A methionine on one of the target's helices offers a long, flexible, nonpolar side chain to an approaching binder, with several small alanines and some charged residues in the same region. The target is a bacterial SnoaL-like domain-containing protein, and the binder is a 92-residue minibinder. All structures and binding effects described here are computed, not measured.

Target sequence: MSANALSNEQAVAMVQAAEMNFGSGNVPAILAGLTDDVVIQFADVPEIHGKTDAEKFLNARFSRQKNYQLKKTMRMLQGNMVGNFWAGTWEDAQTGRRMAGRGTEFWTVVDGRVKLWEATFNVWDADAGPKPAVL

Starting binder: DDDDDDDDDDDSEEVTARFFIEYLIQQLRIIKKEGSSGAIASKGIAVLEKIKNSKNAKKVLKEAKKYYNSTMKKILAEELKSSSSSSSSSSS

Co-folded model of the target and the binder:
């Protein structure tokens, strides 16, 4: 069974919806966009499998990430794989600091829902600026 | 929203608006099927279907986003009530 190819319009719509759902911390809406057997590879977080663990991860994430001002832009589409770039700022409820970040994500889409979510990104203290690991 | 300049008379923008509204409806259908927020999702679907079928879908894209966000806020609030009262979340 091949995953159906997406049109450019469908890919843009998915990225725009994700921008709204993640920007509001809406875990039910995010989960609705994932397959039951989703795999999440989120930077250096241990690999997450299935909606139950995805929900735990997202709840933990948004318990800290507040006032998320997010921009996501669709960058690439190949068959059923969507690439997006994001940048945003938020407040860390645990430390009280303003954070910034940017990253690139690939989504493998099946039946309109993300089955594989690959994300790489960096985050830093917004007031201090980026803190590169390799420089 | 990334900008307010929606007055382009480009056919591709109308097609994009229609696909976006359809995608939002699809997300609500999943929530209706899977969650305790089915009534809230159903109301959102009905409003978005009406907007999608309007003659000027491009002009109403802002309105569709607004209704979707309002619907999702209600769904989030309802799911948080259910989540805070649920003590067993694994294995069922």

The binder meets the target with its first and third helices. Each round makes one or two substitutions in the working design, the best so far, and is compared with it.

Round 1. What does D2S do near the binder's N-terminus?

Result: The variant ranks about the same and is not kept. Neither aspartate nor serine holds a contact with the target, so the lost charge probably lies too far away to matter.

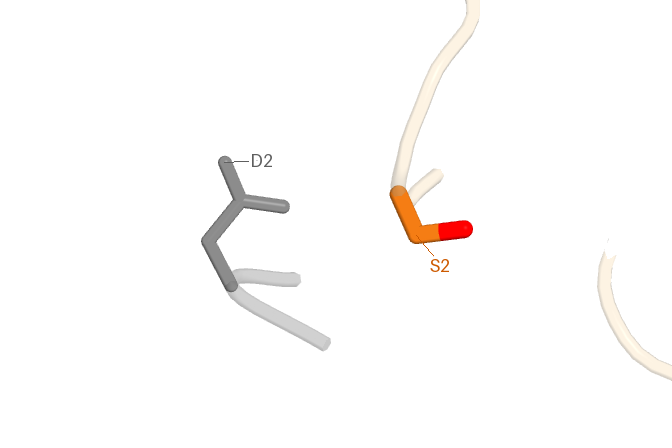
D2S, with the old binder laid onto the new pose, shows the old side chain in gray and the new in orange; target residues, blue in the close-ups, are too distant to appear. Here and below, any dashes link polar atoms that lie close in one sampled model; the text goes by what most predictions agree on, which may be fewer bonds.

Round 2. How does I31D fare in the first helix?

Result: It ranks worse and is dropped. Binder Ile31 rests against target Ala32, whereas the aspartate variant cannot be placed reliably. A carboxylate is likely a poor partner for a methyl group that offers nothing in exchange for displaced water.

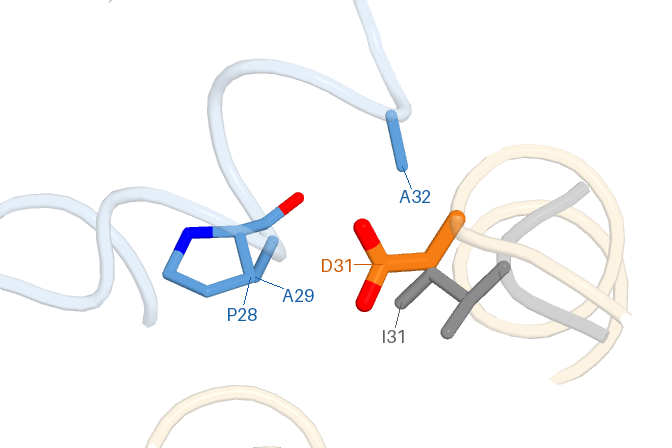
I31D, laid onto the earlier design's pose, is shown with target Pro28, Ala29 and Ala32.

Round 3. What follows from pairing I30L with L76I?

Result: The predicted effect is negative, and both are discarded. Binder Ile30 lies against target Ala32 and Arg113, and binder Leu76 against target Pro28. After the swaps, the binding arrangement is uncertain. Both preserve size and nonpolar character, so branching may matter, but neither can be singled out.

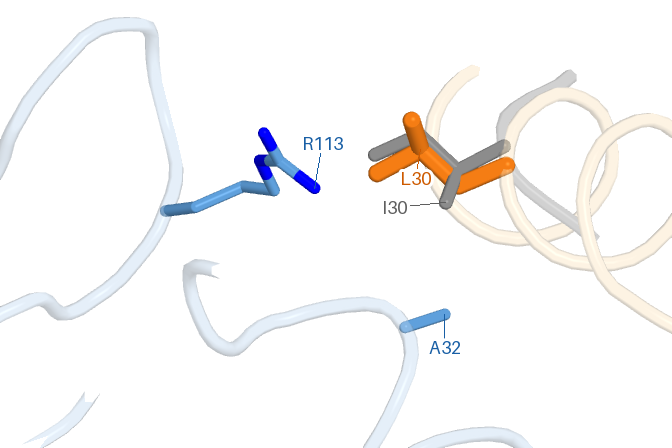
I30L is shown with target Ala32 and Arg113.

Round 4. What happens with Y68F in the third helix?

Result: It ranks far better and becomes the working design. Binder Tyr68 leans on target Met20. Phenylalanine keeps that contact and adds target Ala29, which binder Gln27 now also presses against. Without its hydroxyl, the ring can plausibly settle more closely into this nonpolar patch.

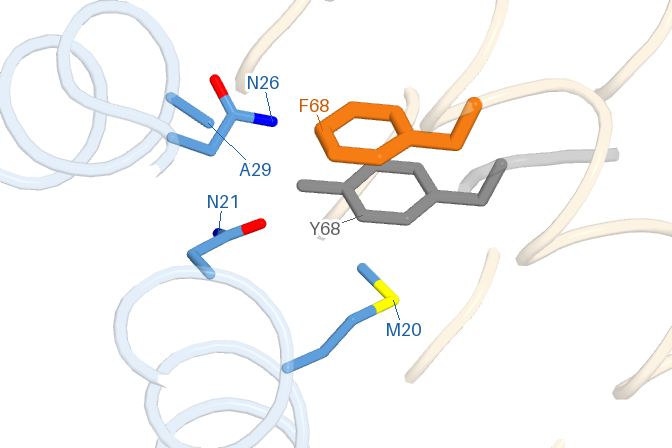
Y68F is shown with target Met20, Asn21, Asn26 and Ala29.

Round 5. How does I75W, further along that helix, compare?

Result: It ranks far worse and is rejected. Binder Ile75 only grazes target Pro28, and tryptophan finds no lasting partner. Binder Lys73 gains contacts with target Ser24 and Asn26, but binder Gln27 loses its packing against target Ala29 and Ala32, and binder Met72 leaves target Asn26. The bulky ring seems to shift the helices without contributing a contact itself.

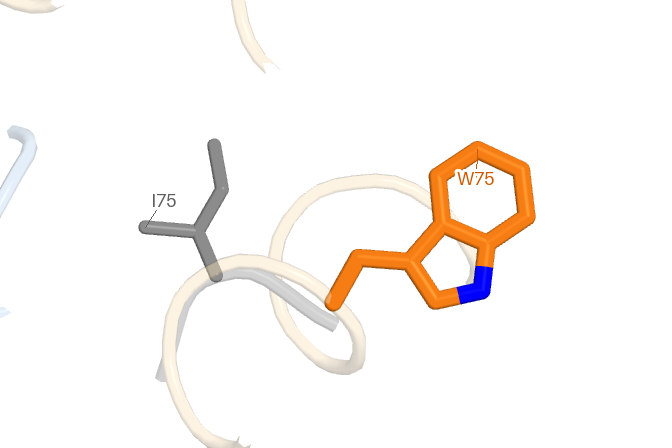
I75W is shown with the old binder laid onto the new pose and no target residue near enough to draw.

Round 6. What do I31V and M72L do together?

Result: The pair ranks worse, so the working design stands. Binder Val31 merely brushes target Pro28 and Ala32, while binder Leu72 retains methionine's contacts with target Asn26, Pro28 and Ala29. Binder Ser12 gains a hydrogen bond to target Glu9 and binder Thr16 meets target Ala13, but binder Gln27 loses its packing against target Ala29. Looser contact from the shorter valine is a possible cause, though the substitutions are not tested separately.

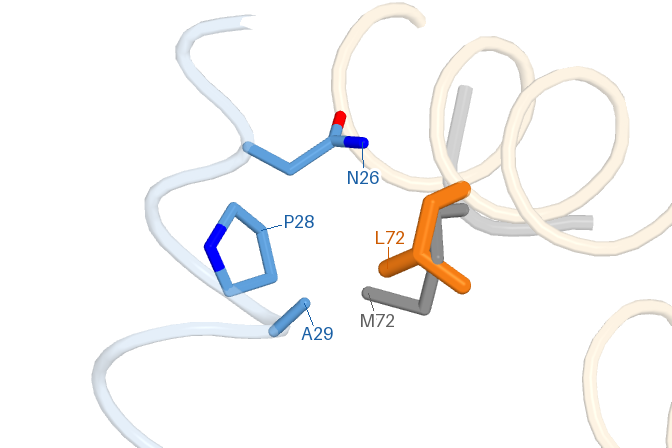
M72L is shown with target Asn26, Pro28 and Ala29.

Round 7. What comes of F19Y with F68H?

Result: The predicted effect is strongly negative, and neither is kept. Binder Phe19 lies against target Glu9 and Gln10, and binder Phe68 against target Met20 and Ala29. With both rings made more polar, no dependable pose emerges. Histidine may suit the Met20 patch poorly, but the tyrosine could also contribute.

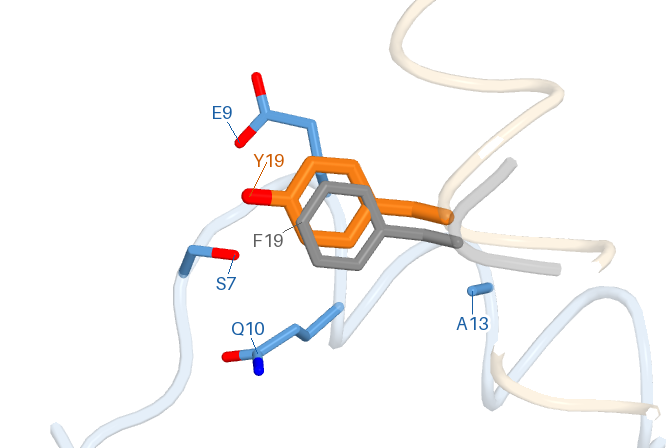
F19Y is shown with target Ser7, Glu9, Gln10 and Ala13.

Round 8. And F19H with F68Y?

Result: This variant ranks far worse and is set aside. Binder His19 keeps target Glu9 but loses Gln10. Binder Tyr68 keeps target Met20, loses Ala29 and hydrogen-bonds to Asn21. Binder Gln27 gives up its own hydrogen bond to target Asn21 and its packing against Ala29, and binder Leu24 leaves target Met20. New third-helix contacts with target Asn26 and Pro28 evidently do not compensate. Undoing round 4 probably accounts for part of the loss, with the histidine's share unknown.

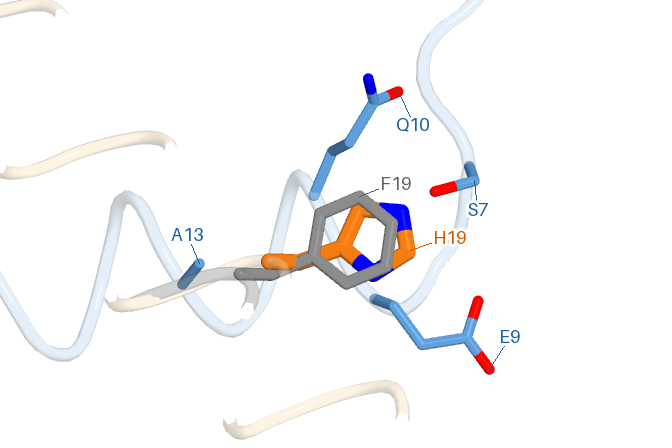
F19H is shown with target Ser7, Glu9, Gln10 and Ala13.

Round 9. What does K65I do in the third helix?

Result: The predicted effect is large and negative, and lysine stays. Binder Lys65 lies along target Met20, but isoleucine ends up against target Glu9 and Gln10 because the binder adopts a different pose. Lysine's long carbon chain can cover a nonpolar neighbor while its charged tip stays in water, which may help favor the original orientation.

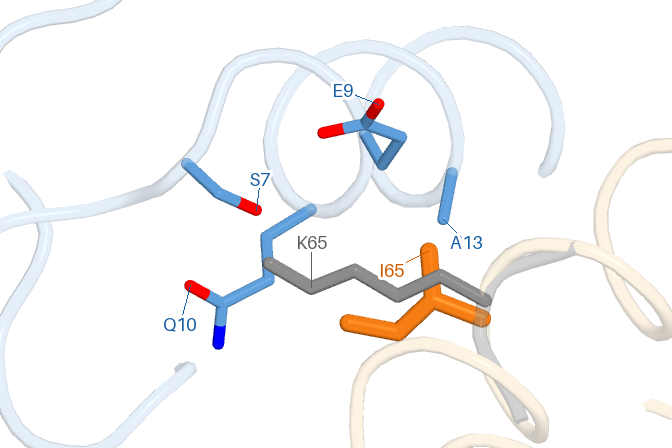
K65I, with the old binder laid onto the new pose, is shown with target Ser7, Glu9, Gln10 and Ala13.

Round 10. How does F19A fare on its own?

Result: It ranks better and is carried forward. Binder Phe19 touches target Glu9 and Gln10, while alanine touches only Glu9, so added contact does not explain the gain. Perhaps a large ring fits awkwardly beside these polar side chains, and alanine's strong helix preference may also help.

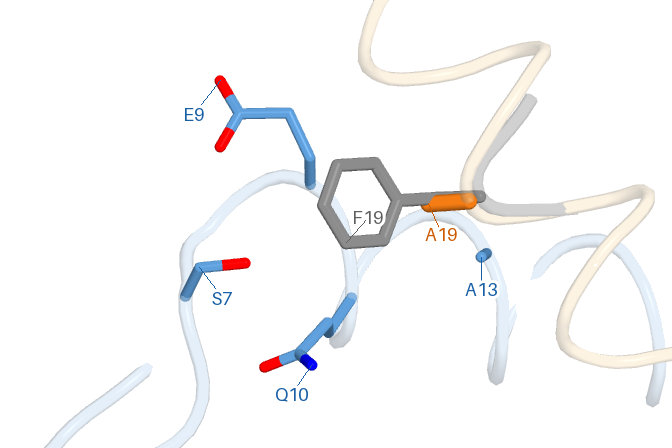
F19A is shown with target Ser7, Glu9, Gln10 and Ala13.

Round 11. What about V15A with T16Y, a turn earlier in the helix?

Result: The predicted effect is positive, and both join the working design. Binder position 15 goes from resting on target Glu9 to skimming it. Binder Tyr16 keeps threonine's contact with target Val12 and extends to Glu9. The ring may cover more of the target helix while alanine makes room, but the credit belongs to the pair.

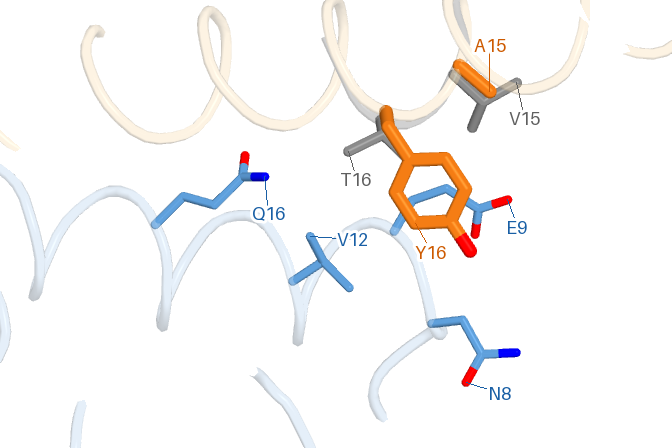
T16Y and V15A are shown with target Asn8, Glu9, Val12 and Gln16.

Round 12. What does I30E change?

Result: The predicted effect is neutral, and isoleucine remains. Binder Glu30 keeps the contacts with target Ala32 and Arg113 and adds a salt bridge to Arg113. However, binder Glu34 loses its own bridge to that arginine, so one charge pair apparently just replaces another.

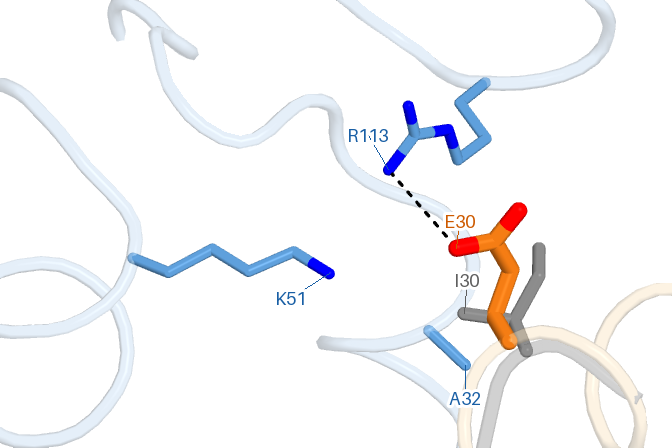
I30E is shown with target Ala32, Lys51 and Arg113.

Round 13. How does D7I fare in the acidic N-terminal stretch?

Result: It ranks level with the working design and is not adopted. Neither residue engages the target steadily, so the added nonpolar surface has no evident partner. Binder Tyr16 picks up target Asn8 without apparent benefit.

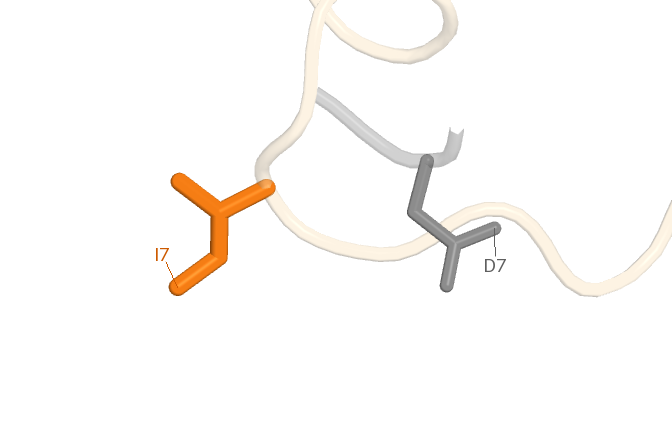
D7I is shown with the old binder laid onto the new pose and no target residue within drawing range.

Round 14. What does S86A do in the C-terminal tail?

Result: The ranking is essentially unchanged, and serine stays. This binder loop position makes no lasting target contact with or without its hydroxyl.

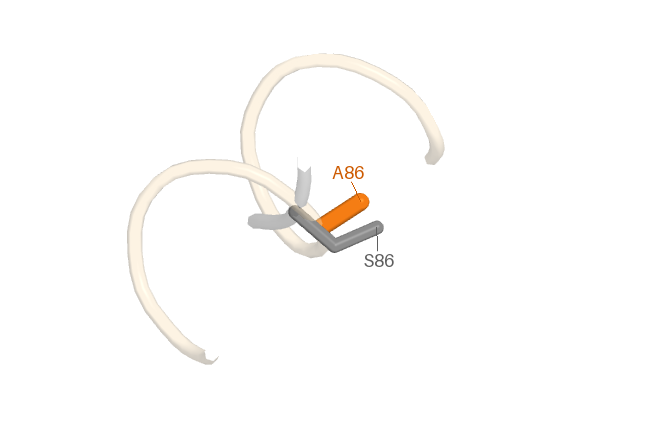
S86A is shown with no target residue close enough to draw.

Round 15. What happens when A19L accompanies E34K?

Result: The variant ranks far worse and is discarded. Binder Glu34 forms salt bridges with target Lys51 and Arg113, despite sitting near the like-charged Asp36. Lysine there holds no contact and is probably repelled by the basic pair. Binder Leu19 touches target Glu9 and Gln10, as phenylalanine did. Binder Tyr16 shifts from target Glu9 toward Ala13 and Gln16, and binder Phe20 loses target Met20. Charge reversal and renewed bulk could both contribute.

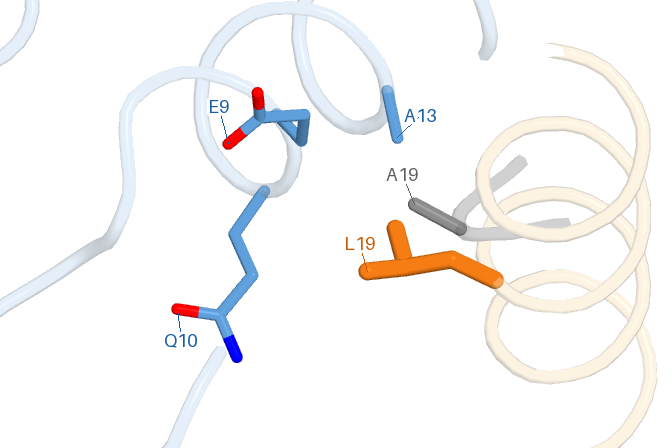
A19L is shown with target Glu9, Gln10 and Ala13.

Round 16. How does Y23V compare, midway along the first helix?

Result: It ranks about the same and is not retained. Binder Tyr23 covers target Met14 and Ala17, while valine keeps Ala17 and trades Met14 for Ala13. A smaller nonpolar group seems adequate here.

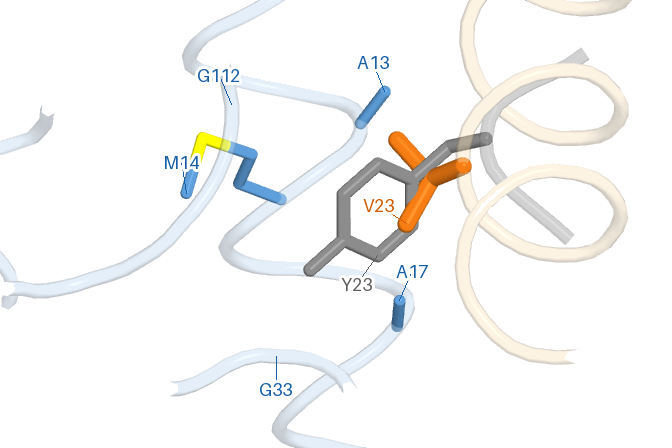
Y23V is shown with target Ala13, Met14, Ala17, Gly33 and Gly112.

Round 17. And Y23M at the same position?

Result: The predicted effect is negligible, so tyrosine stays. Binder Met23 touches target Ala13 and Met14. Binder Tyr16 adds target Ala13 and Gln16, and binder Ala19 moves from target Glu9 to Gln10. Meanwhile, binder Glu34 loses its bridge to target Arg113, and binder Met72 leaves target Ala29. These gains and losses appear to cancel.

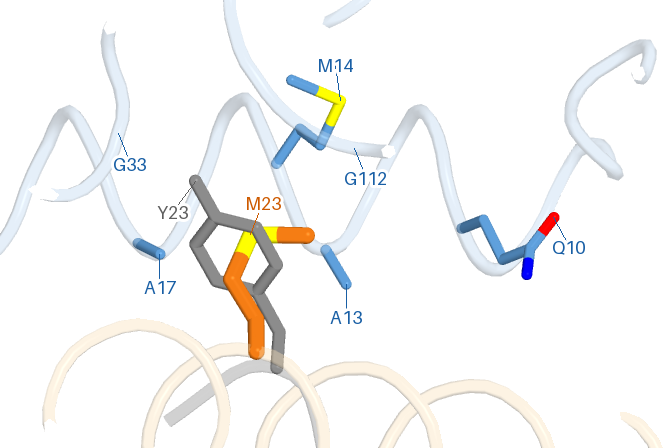
Y23M is shown with target Gln10, Ala13, Met14, Ala17, Gly33 and Gly112.

Round 18. What does F20S do in the first helix?

Result: It ranks on a par with the working design and is not kept. Binder Phe20 spans target Ala13, Gln16, Ala17 and Met20, whereas serine only brushes Ala13 and Gln16. Binder Tyr16 gains target Asn8, but the contacts do not explain why losing the ring costs so little.

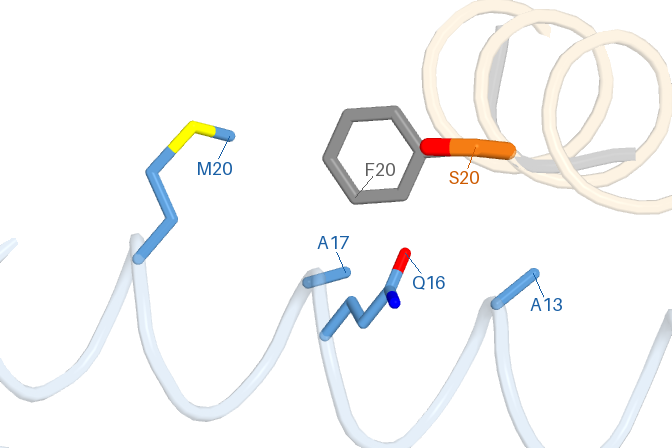
F20S is shown with target Ala13, Gln16, Ala17 and Met20.

The best design overall comes from round 11 and carries V15A, T16Y, F19A and Y68F. It ranks far better than the start, and its interface is predicted with confidence.

Final binder: DDDDDDDDDDDSEEAYARAFIEYLIQQLRIIKKEGSSGAIASKGIAVLEKIKNSKNAKKVLKEAKKYFNSTMKKILAEELKSSSSSSSSSSS

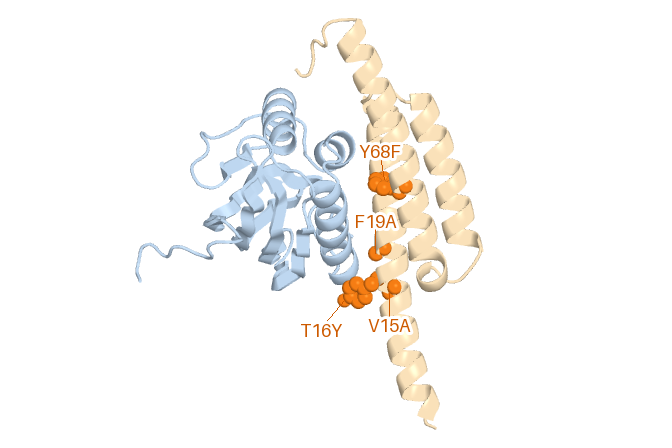
The final complex shows the target in pale blue, the binder in pale orange and the side chains that differ from the start as orange spheres.

Against this target, the predictions favor nonpolar coverage of its Met20 and Ala29, best supplied among the variants tried by phenylalanine at binder position 68, with Lys65 alongside. Binder Gln27 hydrogen-bonds to target Asn21 and the Ala29 backbone, while binder Met72 and Leu76 cover target Pro28. Binder Ile31 suits target Ala32, and binder Glu34 complements target Lys51 and Arg113, although its contribution is never isolated. Near target Glu9 and Val12, the predictions favor a small binder residue at 19 and the pairing of Ala15 with Tyr16.

Binder positions 20, 23 and 30 touch the target yet tolerate the single substitutions tried, and the changes at either end of the binder make little difference. The predictions disfavor aspartate at binder position 31, isoleucine at 65 and tryptophan at 75, and they suggest caution with polar rings at 68, bulk at 19 and positive charge at 34.